The target was the ATP synthase F1 complex delta/epsilon subunit N-terminal domain-containing protein from Candidatus Roizmanbacteria.

Target sequence: MQDISVTIYGLESVLYKGNVNAITSINEKGKFDILPLHSNFISIVKDYLTLQLKDGSEKKFKLIQGVLKFTDNEASIFLGLEGLKE

Starting nanobody, numbered sequentially along its chain: DVQLVESGGGLVQPGGSLRLSCAASGRTSSIKTMGWFRQAPGKEREFVVAILPLNLTVDAVSLEGRFTISRDNAKNTVYLQINSLRPEDTAVYYCASSRSPFIDEDGDEEEFDYWGQGTLVTVSS

Co-folded model of the target and the binder:
Amino acid sequence: MQDISVTIYGLESVLYKGNVNAITSINEKGKFDILPLHSNFISIVKDYLTLQLKDGSEKKFKLIQGVLKFTDNEASIFLGLEGLKE
Amino acid sequence: DVQLVESGGGLVQPGGSLRLSCAASGRTSSIKTMGWFRQAPGKEREFVVAILPLNLTVDAVSLEGRFTISRDNAKNTVYLQINSLRPEDTAVYYCASSRSPFIDEDGDEEEFDYWGQGTLVTVSS
Repeated sequence: MQDISVTIYGLESVLYKGNVNAITSINEKGKFDILPLHSNFISIVKDYLTLQLKDGSEKKFKLIQGVLKFTDNEASIFLGLEGLKE
Repeated sequence: DVQLVESGGGLVQPGGSLRLSCAASGRTSSIKTMGWFRQAPGKEREFVVAILPLNLTVDAVSLEGRFTISRDNAKNTVYLQINSLRPEDTAVYYCASSRSPFIDEDGDEEEFDYWGQGTLVTVSS
């Protein structure tokens, strides 16, 4: 089973790192999902980021806005000072 | 050393709401992350929610967004707001803190340095 490597970066440090089965978030066009082997892309992410973990459970991160880069089955999410939930 | 004291537990009706508090004392400037766990009778302790630097929060989706963490830095206190209470939410709720700004993929107990004694929440059936 393929995994997606996820890293969430804050301003001074990494805030999350893990391997997940799927990612769900929202951009200007609406809700979107990333599954393993998805094509490369860059997108705004906002409101939330939901991770489907390997054990079948899910975790939901609440954020204002960030930038997601998906490349070679790796997701990097970059948060700024105003990218987190107020 | 950090000491964590939970309060606010008690007996509540199904559908009700409850707010738990966790006051931190001691070397509180070392705290980067705070979170809540719970342990129902006969079950393993499980992750509920955490708040990380930059007020990034993370919760377990299985809890359907009914559990919200917030922080008052002036009081060195975090809160757990529990809404739409169900009998299945009956558990001892534990506050935990970490010196690390980071939660690993498991988000498990190993990443938390200090723990409170817990506060019991009972939801009548």

All structures and effects on binding were computed, and none was measured.

The first candidate was P53L+D104E. The binder's Pro53, in CDR2, rested on the target's Leu15, while Asp104, in CDR3, grazed the target's Tyr16 and Lys17. The predicted outcome was a greatly destabilized complex. No reliable binding mode emerged. Proline restricts the backbone, so its removal may have loosened CDR2, though either mutation could have been responsible.

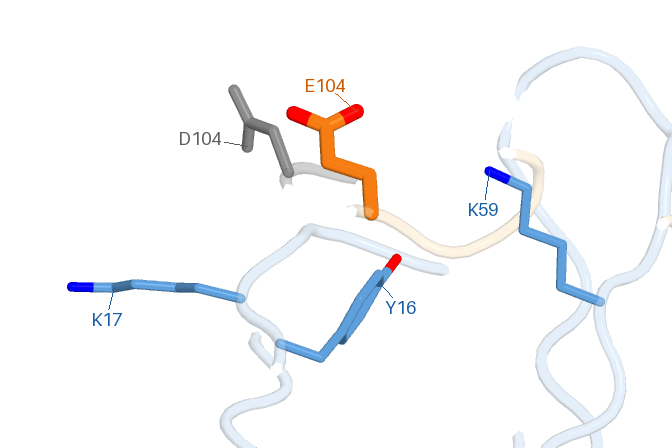
D104E overlaid on the earlier pose near Tyr16, Lys17 and Lys59, with the old side chain gray, the new one orange and target residues blue. Throughout, dashed lines are the polar contacts of just the one model drawn; the text goes by what most predictions agree on, which may be fewer bonds.

Next came T57N+E105T. Thr57 in CDR2 and Glu105 in CDR3 made main-chain hydrogen bonds with the target's Lys62 and Lys17, respectively, and Glu105 also reached its Gly18 and Asn19. Once these mutations were made, the predicted interaction was severely undermined. The model could not place the binder with confidence. Both new residues could in principle keep those bonds, so the contacts did not explain the loss.

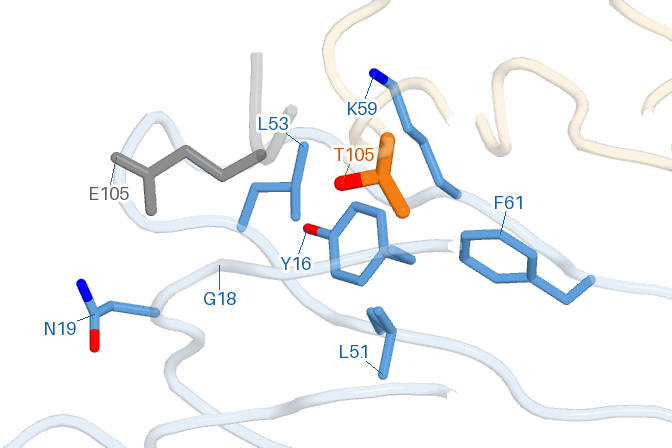
E105T overlaid on the earlier pose near the target's Tyr16, Gly18 and Asn19.

P101D+E105M changed CDR3 twice, at Pro101, which lay against the target's Ser13, and at Glu105, beside its Lys17 to Asn19. Introduced into the binder, the pair gave a badly compromised predicted affinity. The binding mode became uncertain. Methionine cannot hydrogen-bond as glutamate does, which may have mattered near the target's Asn19, but the new charge at 101 was also suspect.

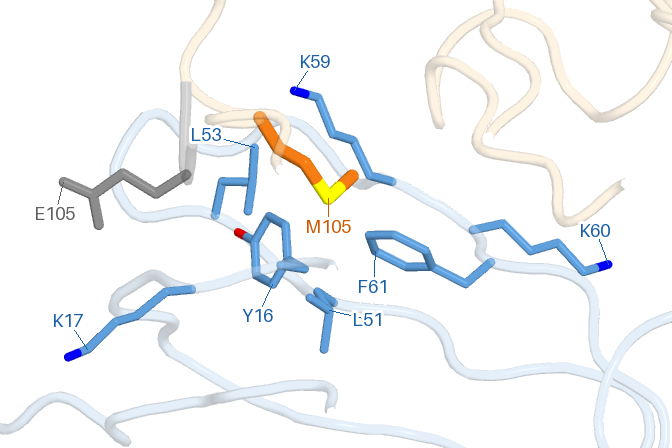
E105M overlaid on the earlier pose near the target's Tyr16, Lys17 and Lys59.

L56Y+V58W enlarged two CDR2 residues. Leu56 sat against the target's Leu15, Phe61 and Leu79, and Val58 against its Lys59 and Phe61. The substitutions sharply reduced predicted affinity. No dependable complex was obtained, perhaps because this hydrophobic patch had too little room for the aromatic rings.

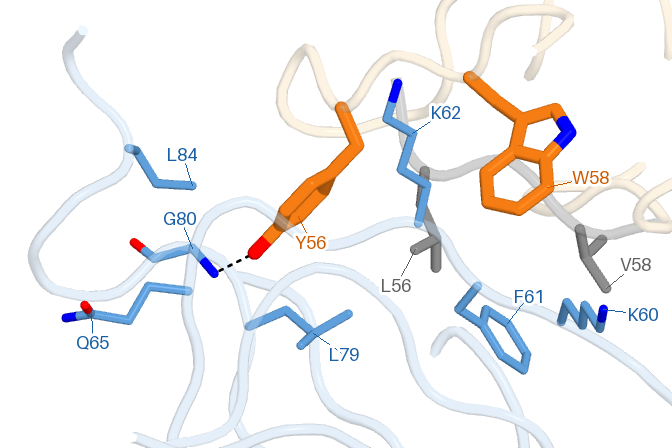
L56Y+V58W with the target's Phe61, Lys62, Leu79 and Leu84.

In L54W+P101F, aromatics replaced Leu54 in CDR2, which touched the target's Leu11 and Leu84, and Pro101, next to its Ser13. Predicted affinity fell into the heavily compromised class. The binder's position was unresolved, and excess bulk at either site was a plausible cause.

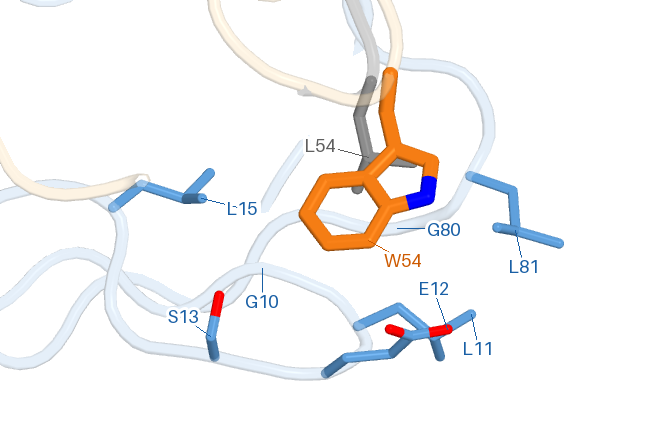
L54W with the target's Gly10, Leu11 and Leu15.

D59E lengthened an acidic CDR2 side chain. Asp59 had engaged the target only through a main-chain hydrogen bond with Lys60. The predicted outcome was a more stable complex, and this candidate became the incumbent. Glu59 kept the bond, leaned on the target's Lys60 and formed a salt bridge with its Lys62. The extra methylene probably brought the carboxylate within reach of the positive charge.

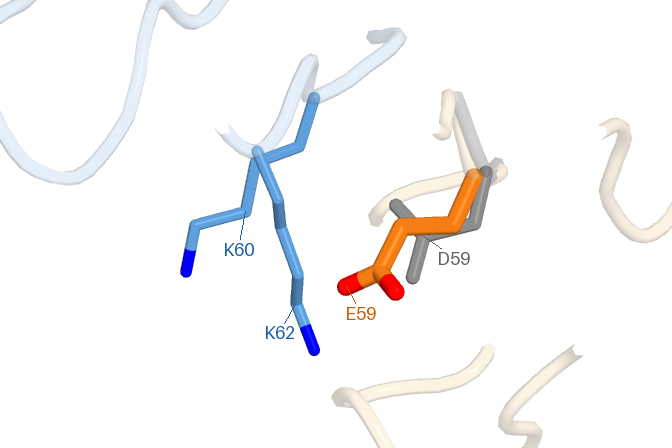
D59E with the target's Lys60 and Lys62.

L52F+L56R altered two CDR2 leucines. Both touched the target's Leu15, and Leu56 also met its Phe61 and Leu79. With these mutations in place, the modelled interaction was far weaker than the incumbent's. No credible arrangement was found. Placing arginine's charge among hydrophobic residues was probably costly, although the ring at 52 may have contributed.

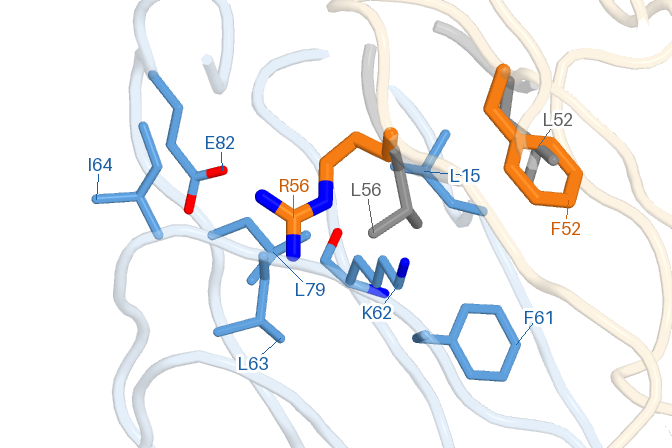
L52F+L56R overlaid on the earlier pose near the target's Leu15, Phe61 and Leu79.

T57P+I103L changed two residues whose main chains bonded to the target, Thr57 to Lys62 and Ile103, in CDR3, to Leu15. Together they gave a predicted affinity that was roughly conserved, and the incumbent stayed. Both bonds survived, Pro57 rested on the target's Lys62, and Leu103 added a backbone bond to its Lys17. The binder's Leu56, however, traded the target's Leu15 and Leu79 for Leu63, so gains and losses may have cancelled.

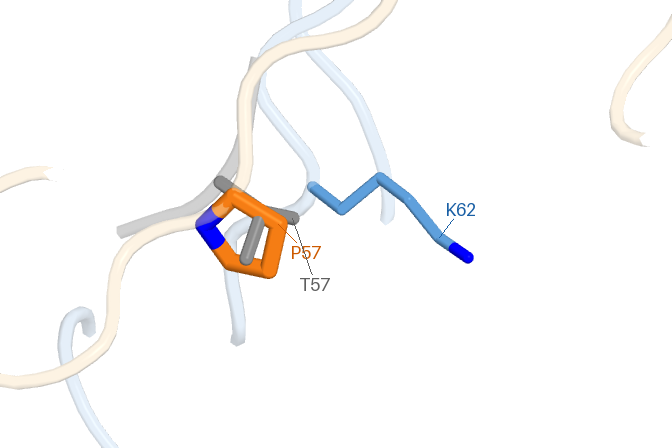
T57P with the target's Lys62.

N55V+P101W concerned the fringe of the interface. Asn55 in CDR2 brushed the target's Leu84, and Pro101 now only skimmed its Ser13 to Leu15. The substitutions greatly reduced predicted affinity. The model settled on no trustworthy complex. Tryptophan may have been too large, or valine ill suited to the CDR2 turn.

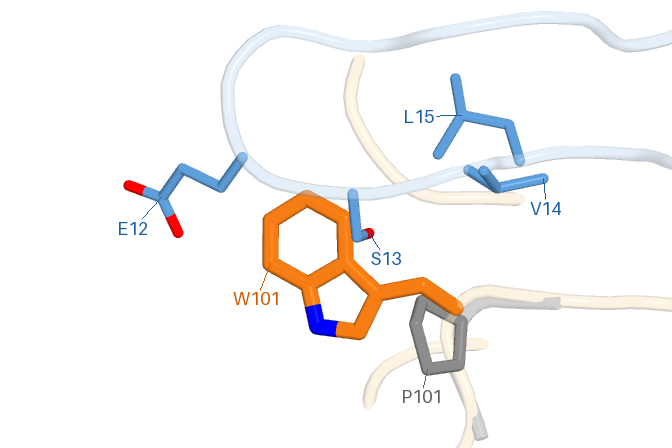
P101W with the target's Glu12 to Leu15.

P53F changed only the CDR2 proline lying on the target's Leu15. Predicted affinity was classed as severely compromised. Despite its size, Phe53 made just glancing contact with the target's Ser13 and Leu15. Together with the earlier leucine candidate, this suggested that proline's compact, rigid shape mattered more than added hydrophobic surface.

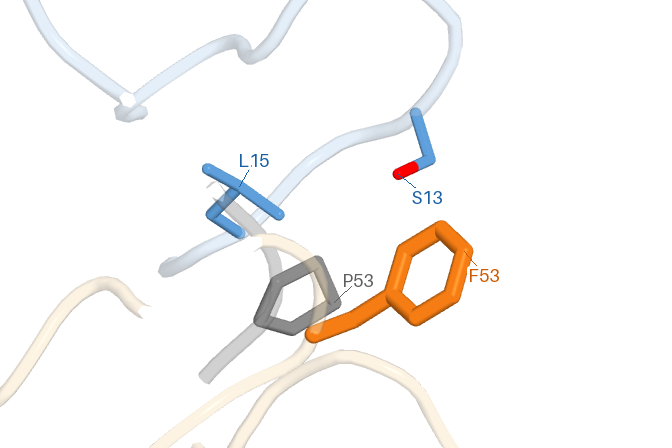
P53F with the target's Ser13 and Leu15.

T33I+G107I introduced two isoleucines. Thr33 in CDR1 had no lasting target contact, and Gly107 in CDR3 scarcely reached the target's Lys59. The predicted outcome was a greatly stabilized complex, making this the incumbent. Ile107 lay against that lysine, presumably using its hydrocarbon stem as a packing surface, and the binder's Ile103 gained a backbone bond to the target's Lys17. Ile33 still made no steady contact, but an indirect contribution could not be excluded.

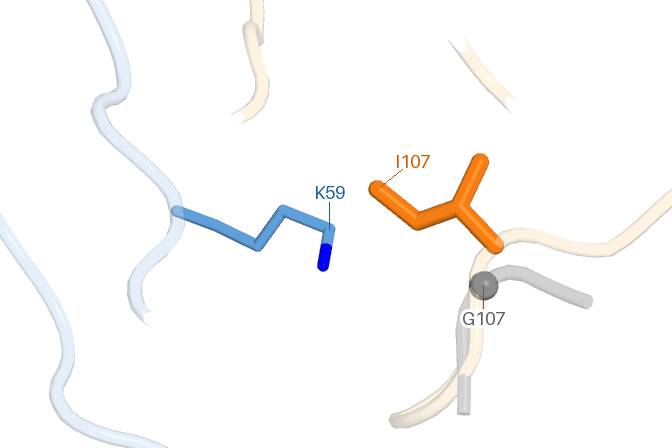
G107I with the target's Lys59.

L56F replaced the leucine then nestled among the target's Leu15, Phe61, Leu63 and Leu79. Once it was made, the predicted interaction was drastically undermined. The binder could no longer be placed reliably. This mutation stood alone and, in line with the tyrosine and arginine candidates, implied a site with little room for anything larger than leucine.

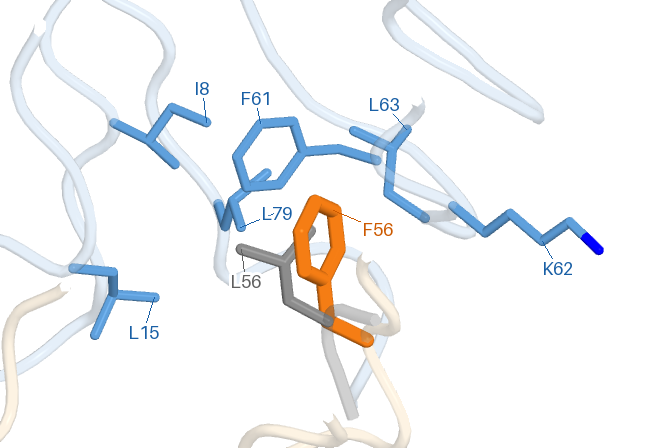
L56F overlaid on the earlier pose near the target's Leu15, Phe61, Leu63 and Leu79.

E59D+I103P shortened Glu59, which engaged the target's Lys60 and Lys62, and replaced Ile103, which bonded to the backbone of its Leu15 and Lys17 and touched Tyr16. Introduced together, they left predicted affinity deeply compromised. No convincing complex remained. Aspartate had been tolerated in the starting design, so suspicion fell mainly on proline, which lacks the amide hydrogen used in strand pairing.

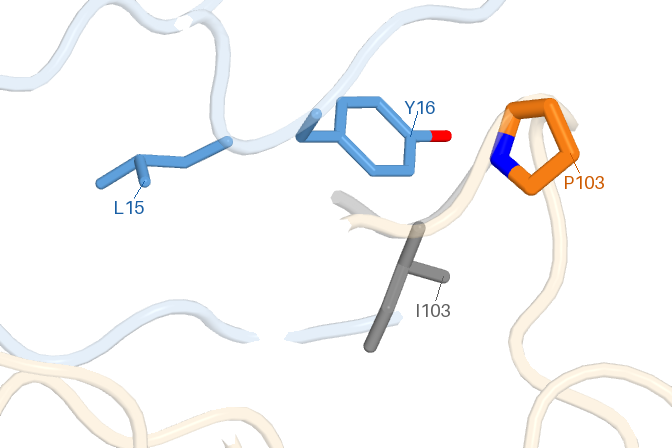
I103P overlaid on the earlier pose near the target's Leu15 and Tyr16.

I103L+E105N changed two CDR3 residues along the target's strand, Ile103 beside Leu15 to Lys17 and Glu105 beside Lys17 to Asn19. The substitutions enhanced predicted affinity, giving a new incumbent. Leu103 kept both backbone bonds. Asn105 kept those to the main chain of the target's Lys17 and Asn19 and added one from its own backbone to Tyr16, while the binder's Asp106 gained bonds to the main chain of the target's Lys54 and Asp55. The loop may have seated better, though neither mutation was tested alone.

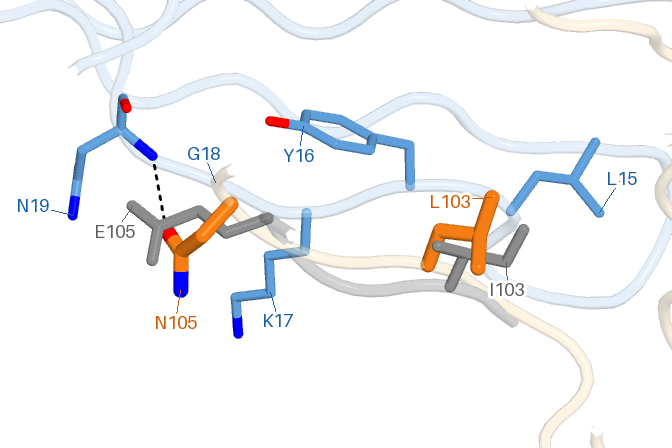
I103L+E105N with the target's Leu15 to Asn19.

P101G removed a proline that only brushed the target's Val14 and Leu15. Predicted affinity was classed as essentially unaltered, and the incumbent was retained. Gly101 was equally peripheral. Proline thus seemed dispensable here, so the earlier losses probably reflected the larger or charged replacements, or their partner mutations.

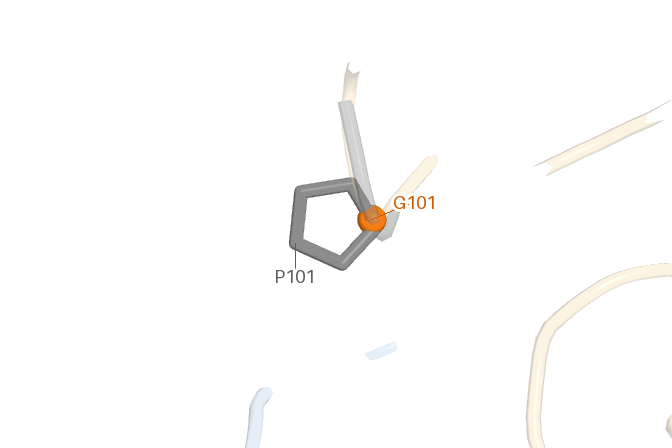
P101G, with no target residue close enough to be drawn.

L54F+E59V replaced Leu54, which touched the target's Gly10, Leu11 and Leu84, and Glu59, which bonded to the backbone of its Lys60 and rested on Lys62. The predicted outcome was a less stable complex. Phe54 kept the target's Leu84 but exchanged Gly10 and Leu11 for Leu15, and Val59 retained only the backbone bond. Either loss may have outweighed a new salt bridge between the binder's Glu64 and the target's Lys60.

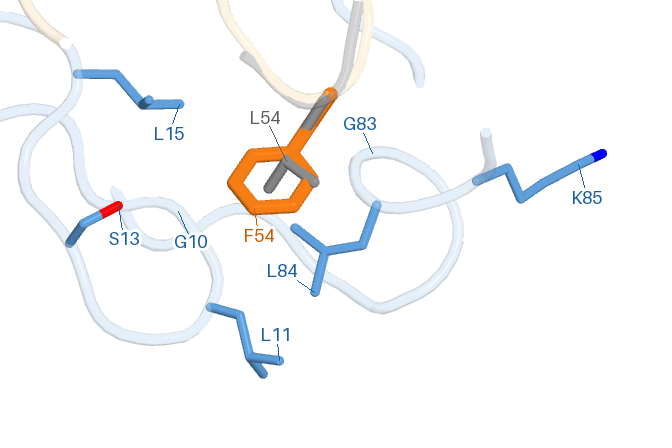
L54F with the target's Gly10, Leu11, Leu15 and Leu84.

The best design overall carried T33I+D59E+I103L+E105N+G107I. Its interface was modelled with confidence, and it was predicted to bind far better than the start.

Final sequence: DVQLVESGGGLVQPGGSLRLSCAASGRTSSIKIMGWFRQAPGKEREFVVAILPLNLTVEAVSLEGRFTISRDNAKNTVYLQINSLRPEDTAVYYCASSRSPFLDNDIDEEEFDYWGQGTLVTVSS

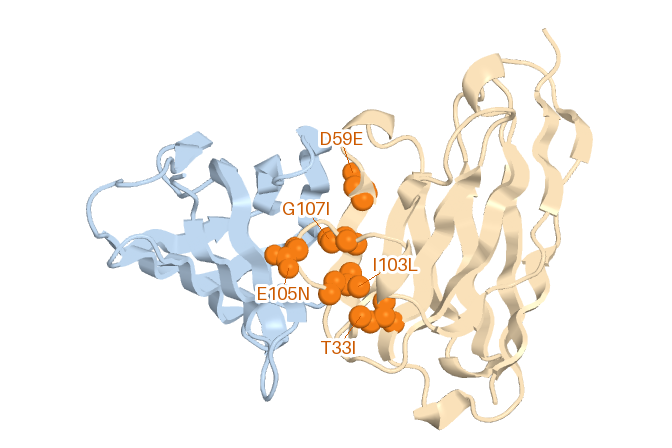
The final complex, with the target pale blue, the binder pale orange and the side chains that differ from the start as orange spheres.

The predictions favored a binder that paired its backbone with two stretches of the target: positions 57, 59 and 61 with the target's Glu58 to Lys62, and positions 103 and 105 with its Leu15 to Asn19. Between these, the target's Leu11, Leu15, Phe61, Leu79 and Leu84 suited modest hydrophobic side chains, namely the binder's Leu52, Pro53, Leu54, Leu56 and Val58.

Glutamate was preferred at 59, near the target's Lys62, although their salt bridge was absent from the final model. Isoleucine at 107, against the target's Tyr16 and Lys59, was favored together with Ile33, as was leucine at 103 together with the small, polar Asn105. Position 101 accepted proline or glycine. The clearest things to avoid were phenylalanine at 53 or 56, while paired mutations also argued against other bulky CDR2 residues, charge at 56 and proline at 103.